Designing a minibinder for a RimJ/RimL family N-acetyltransferase

The surface to be covered is a mostly helical patch on a RimJ/RimL family N-acetyltransferase from Flavobacteriaceae, where nonpolar and aromatic side chains lie among polar ones. The binder is a helical protein of 66 residues.

Target: MSFDRQPTLENDLISLRPLLPQDFDSLYEVAADSLIWEQHPDKERCTMSGFTSFFNESLSSKGALLIFDKESGKLIGSSRFNLLEDAPDAVEIGWTFLSRSYWGGPYNKSSKQLMISYGLRFVKEILLFVDRDNVRSQRAVEKLSVLDGIELTVDHSFQKFGDNIVYKIRKLKLT

Starting binder: MRGKYDSLFEAYVESPGFSEEAFERFAESIVQRFYDRGEDRDAELFAREFAAFLEEYRAREGARQR

Predicted complex (target, then binder):
């Protein structure tokens, strides 16, 4: 499979590019805001130790991207493509966070649109796993249903993954 | 305590614009951030793993230049 999980992508609002090890300090400046992680099960990502572990995993995944605001040029967050051994026709999008000043606007939807459109060129399905108690992220994913040309559903067959809600996104083939 | 940061170090030496001087400054910056946050054990672990990795990396490069 020639799915490059670290593309360079852009639209009018944002640009995405591969995570590099030199991005450590700039990404930590975003992640160090503890309120980003308030509803997340891994709240230690705002600490130096927790972030260093998160960053190392992001690099080793070969799927992590940085998110930039095109107008200001600011790094505003990160997201990741993750391959699933048991689902070769799918890819997971997750590990997403944004600076809190970018919450509630078009930026999460815009970044997800870029990644979803790209990923669906290579796989049949996008999967997103959201903790049952992370209501903010559940609402953010559910808003993706407004994207043109896609169908979003809840995948009840993933019950063995415990406390996660699983969202599935496919191309809408017949209109 | 081995290998916690190996993926980071391997990614760095394969990254565009790599130089050993920049790599050493990068590692020093991270060690200092650990100390600034009061995470001394993690600072010491990171520094130890970096030194071991750099020694191994230099040996690899010496063999390749033959």
């Amino acid at each position: 499979m020639s799915f490059d999980r670290q593309p360079t992508l852009e639209n009018d609002l944002i640009s995405l590019r591969p995570l590099l090890p030199q991005d450590f300090d700039s990404l930590y400046e975003v992640a160090a805001d503890s309120l980003i992680w308030e509803q997340h099960p891994d709240k230690e990502r705002c600490t130096m130790s927790g972030f260093t572990s998160f960053f190392n995993e992001s690099l080793s995944s070969k799927g992590a991207l940085l998110i930039f605001d095109k107008e200001s040029g600011k790094l505003i967050g990160s997201s990741r493509f993750n391959l699933l051994e048991d689902a070769p026709d799918a890819v997971e999008i997750g590990w997403t966070f944004l600076s809190r000043s970018y919450w509630g606007g078009p930026y999460n939807k815009s970044s997800k649109q870029l990644m979803i459109s790209y990923g669906l060129r290579f796989v049949k399905e996008i999967l997103l796993f959201v903790d049952r108690d992370n209501v903010r992220s559940q609402r953010a994913v559910e808003k993706l249903s407004v994207l043109d040309g896609i169908e979003l559903t809840v995948d009840h067959s993933f019950q063995k993954f415990g406390d996660n809600i699983v969202y599935k996104i496919r191309k809408l083939k017949l209109t | 305590m081995r290998g916690k940061y190996d993926s980071l170090f391997e990614a760095y030496v394969e990254s565009p614009g790599f130089s050993e001087e920049a790599f050493e400054r990068f590692a020093e910056s991270i060690v200092q951030r650990f100390y600034d946050r009061g995470e001394d054990r993690d600072a010491e672990l990171f520094a130890r793993e970096f030194a071991a990795f750099l020694e191994e990396y230099r040996a690899r490069e010496g063999a390749r230049q033959r």

Every structure and every effect on binding here is computed, not measured. Each mutant is built on the running best and compared with it, beginning with the starting binder.

Problem. In the binder's first helix, L8 rests on target P21 and F55 and makes a backbone hydrogen bond to N56, while Y12 lies against target P21 and Q22. What do L8F and Y12I do together?

Solution. The mutant is a poorer predicted binder and is dropped. It has no reliable modelled placement, and the two mutations' effects cannot be separated.

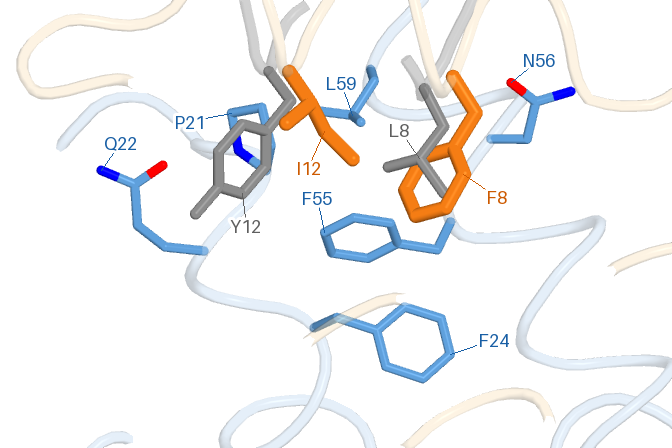
L8F and Y12I near target P21, Q22, F55 and N56, with old side chains gray, new ones orange and target residues blue. Each close-up shows one of several predicted models, with close polar atoms joined by dashes; the text goes by what most predictions agree on, which may be fewer bonds.

Problem. Binder S7, in the same helix, only grazes target N56 and S60. What happens with S7G?

Solution. Predicted binding is about the same, and the running best stays. Glycine still brushes N56, so the serine side chain seems to add little.

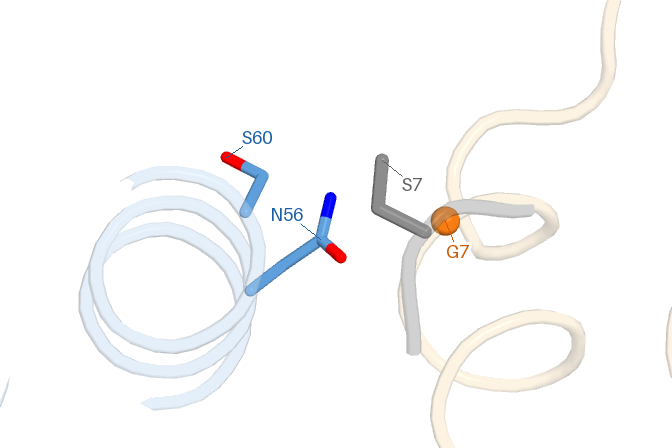
S7G beside target N56 and S60.

Problem. I30, in the binder's second helix, sits against target F24, and D42, in the third, skims target S49. How does I30F with D42H fare?

Solution. The pair makes a poorer predicted binder and is discarded. Its position on the target is uncertain. A ring might crowd F24, but D42H could also be responsible.

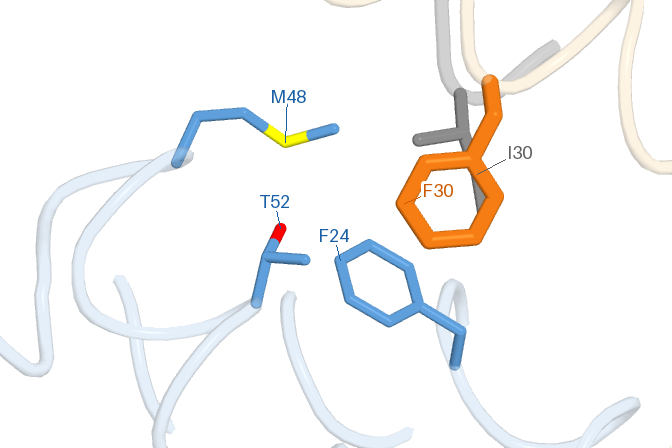
I30F with target F24, M48 and T52.

Problem. Binder F34, in the second helix, leans on target M48. What does the added hydroxyl of F34Y do?

Solution. The prediction hardly moves, so F34 stays. Tyrosine touches both Y28 and M48, and binder K4, Y5 and L8 gain contacts, but the hydrogen bonds from binder S29 to target D25 and binder R37 to target Y28 disappear. Gains and losses may cancel.

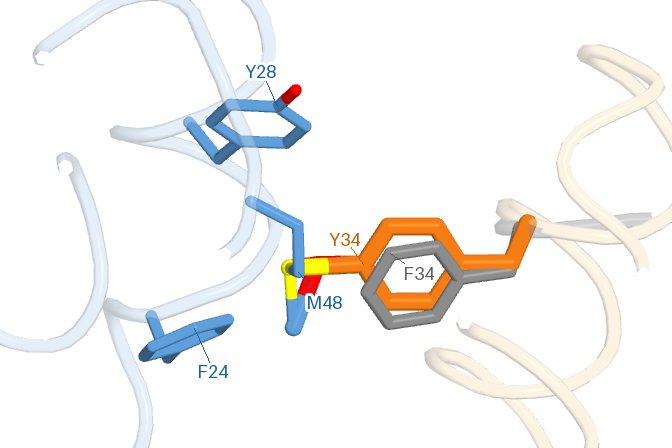
F34Y near target F24, Y28 and M48, with the old binder laid onto the new pose.

Problem. Binder F26, also in the second helix, covers target P21 and F24, while F34 meets M48. What if F26I accompanies F34Y?

Solution. This is a poorer predicted binder, and it is set aside. No convincing complex emerges. Since F34Y alone is neutral, suspicion falls on F26I, whose smaller side chain may not span the proline and phenylalanine rings.

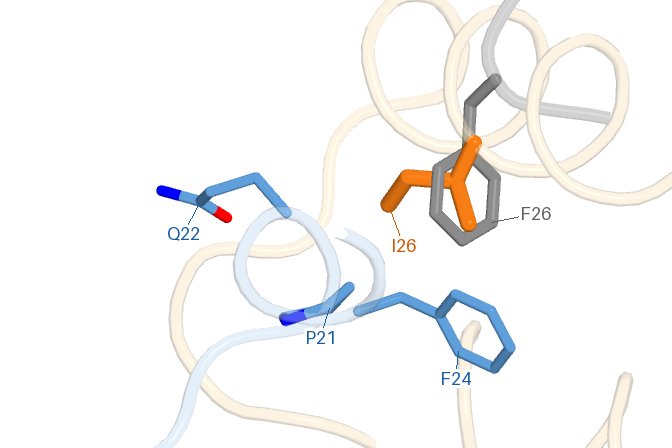
F26I near target P21, Q22 and F24.

Problem. Binder Y12 lays its ring against target P21 and Q22. What follows from Y12R?

Solution. Arginine gives a poorer predicted binder and is not kept. The binding arrangement becomes uncertain, perhaps because a flexible, charged chain replaces a flat face suited to proline.

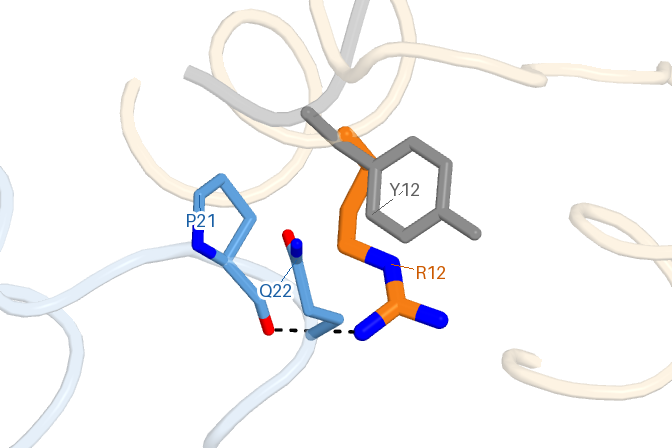
Y12R beside target P21 and Q22.

Problem. How does Y12W fare at that same contact with target P21 and Q22?

Solution. It too is a poorer predicted binder, with no dependable placement, and tyrosine remains. An aromatic ring alone is apparently not enough; tyrosine's size or hydroxyl may matter.

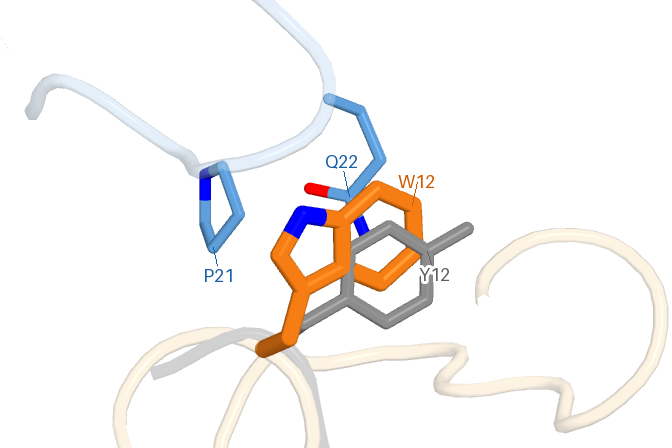
Y12W beside target P21 and Q22.

Problem. K4, in the binder's opening loop, has a backbone hydrogen bond to target N56. What is the effect of K4Q?

Solution. Predicted binding is essentially unchanged, and K4 stays. Glutamine keeps the bond, as one would expect if the side chain plays no part in it.

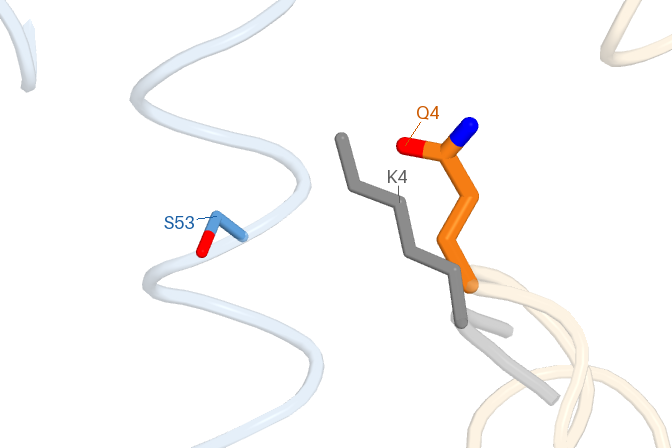
K4Q near target S53.

Problem. R37, in the binder's second helix, hydrogen bonds to target Y28. What does R37H bring?

Solution. The mutant is a better predicted binder and becomes the running best. Histidine keeps the bond and also nestles against target M48, although binder R33 loses its salt bridge to target E29. A compact polar ring plausibly suits both the tyrosine hydroxyl and the nonpolar methionine.

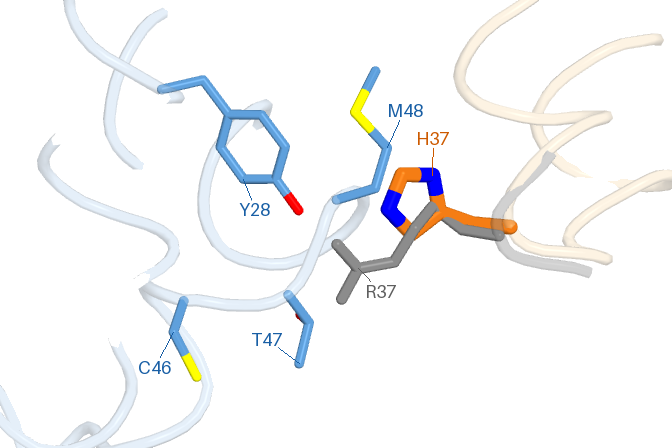
R37H among target Y28, C46, T47 and M48.

Problem. Binder E39, in the loop after that helix, now makes only glancing contact with target M48 and S49. What comes of E39L?

Solution. Leucine yields a poorer predicted binder and is rejected. It settles on M48, and binder R33 gains contact with target Y28, but binder K4 and L8 lose their backbone bonds to target N56. The local gain may shift the binder at the expense of its other end.

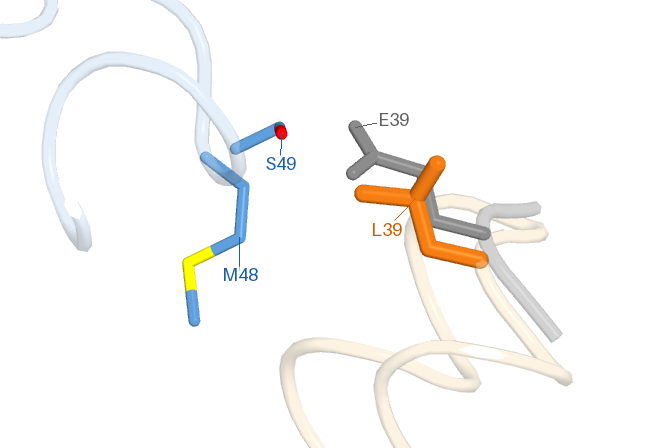
E39L beside target M48 and S49.

Problem. Binder L8 now touches target P21, F55 and L59, with its backbone bonded to N56. How does the isomer swap L8I turn out?

Solution. It is a far better predicted binder and takes over as the running best. Isoleucine gives up P21, keeps F55, L59 and the backbone bond, and presses against N56. Binder S7 gains contact and a backbone bond with N56, and binder R33 meets target Y28. Branching nearer the backbone may let the first helix seat more snugly.

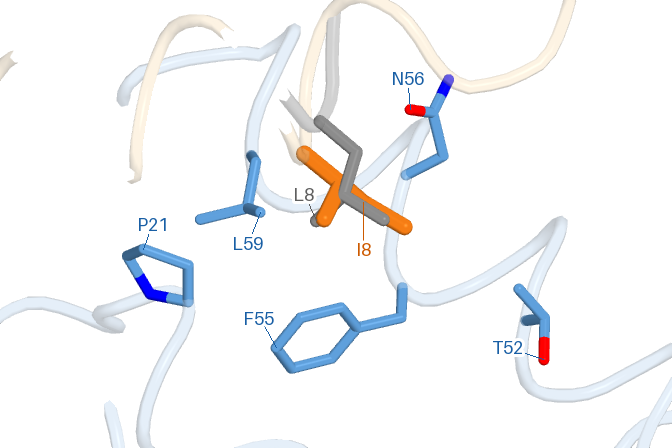
L8I among target P21, T52, F55, N56 and L59.

Problem. Binder H37 hydrogen bonds to target Y28 and lies against M48. What happens with H37I?

Solution. The result is a poorer predicted binder, so histidine stays. Isoleucine retains M48 but cannot make the hydrogen bond, and binder R33 also loses touch with Y28. Nonpolar contact alone seems insufficient here.

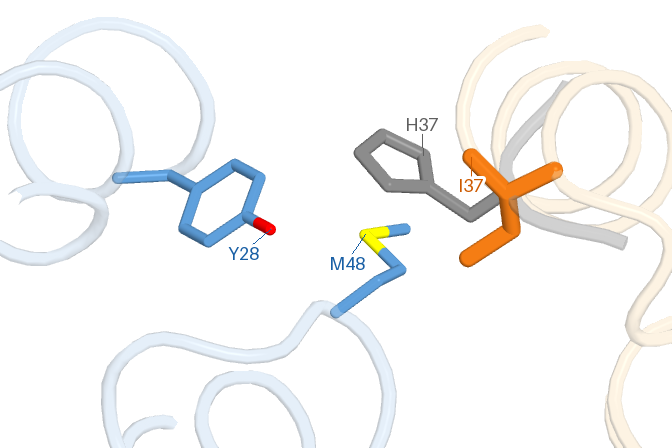
H37I beside target Y28 and M48.

Problem. Binder S7 now touches target N56 and S60, with a backbone bond to N56. Binder R33, in the second helix, forms a salt bridge with target D25 and lies along Y28 and M48. What do S7G and R33Q do together?

Solution. They make a better predicted binder, and both enter the running best. Glycine keeps the backbone bond. Glutamine hydrogen bonds to D25 and still touches M48, while binder E14 gains a salt bridge to target K62. A shorter, neutral partner may suit D25, but S7G is neutral only as tested in an earlier design, so neither mutation can take sole credit.

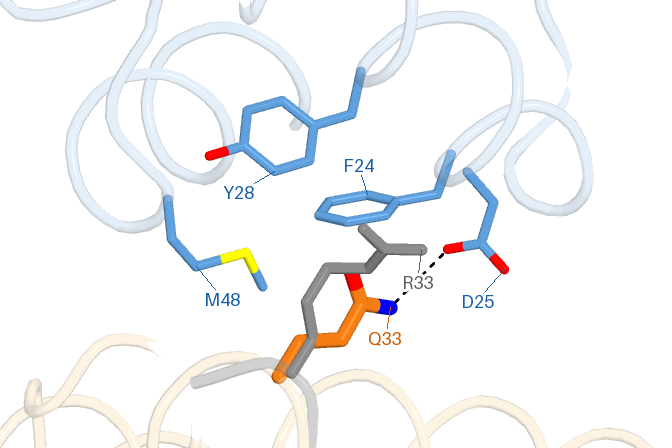
R33Q near target F24, D25, Y28 and M48.

Problem. G17, in the loop after the binder's first helix, just brushes target Q22. What does G17Q change?

Solution. The mutant is a comparable predicted binder and is not adopted. Glutamine finds no lasting partner on the target, and binder S15 slips off target P21. Position 17 seems peripheral.

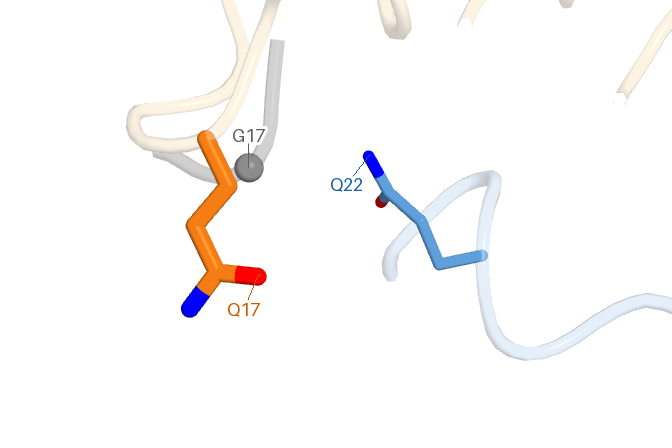
G17Q near target Q22.

Problem. Binder F34 now reaches target M48, S49 and T52. What is the outcome of F34L?

Solution. Predicted binding stays about level, and F34 is retained. Leucine keeps M48 and S49, and binder F46 picks up T52, while binder E39 loses its hydrogen bond to the S49 backbone. As with tyrosine, a sizeable side chain that covers M48 appears to suffice.

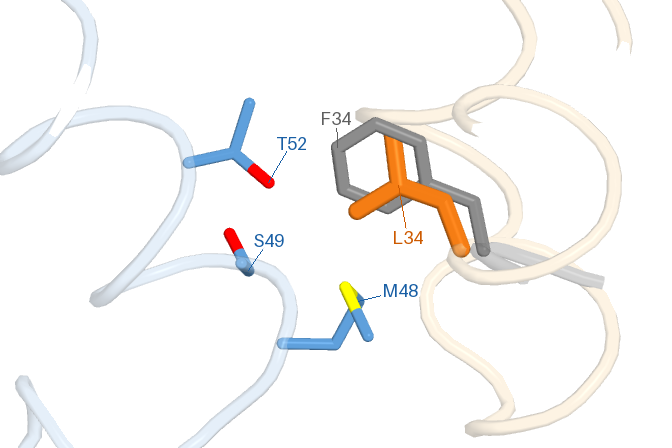
F34L beside target M48, S49 and T52.

The best design overall carries S7G, L8I, R33Q and R37H. It is a far better predicted binder than the start, with a confidently modelled interface.

Final binder: MRGKYDGIFEAYVESPGFSEEAFERFAESIVQQFYDHGEDRDAELFAREFAAFLEEYRAREGARQR

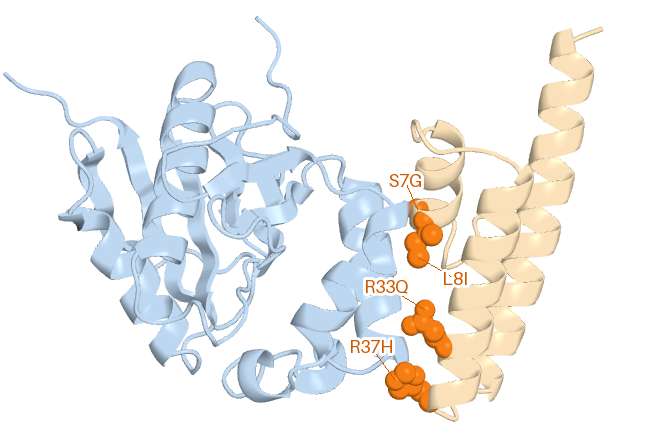
The final complex, with the target pale blue, the binder pale orange and side chains that differ from the start as orange spheres.

What does this target want? The predictions favor isoleucine at binder position 8, against target F55, N56 and L59, with the binder backbone at 4, 7 and 8 hydrogen bonded to N56. They favor keeping Y12 on target P21 and Q22 and, less certainly, F26 on P21 and I30 on F24.

Around target M48, they accept phenylalanine, tyrosine or leucine at binder position 34 and prefer histidine at 37, although its bond to target Y28 is absent from the final model. Glutamine at 33, paired with target D25, is favored in the company of G7. Binder positions 4 and 17 tolerate glutamine without predicted gain.

The predictions argue against arginine or tryptophan at 12, isoleucine at 37 and leucine at 39. Extra nonpolar contact with M48 seems a poor trade when it costs the backbone bonds to N56.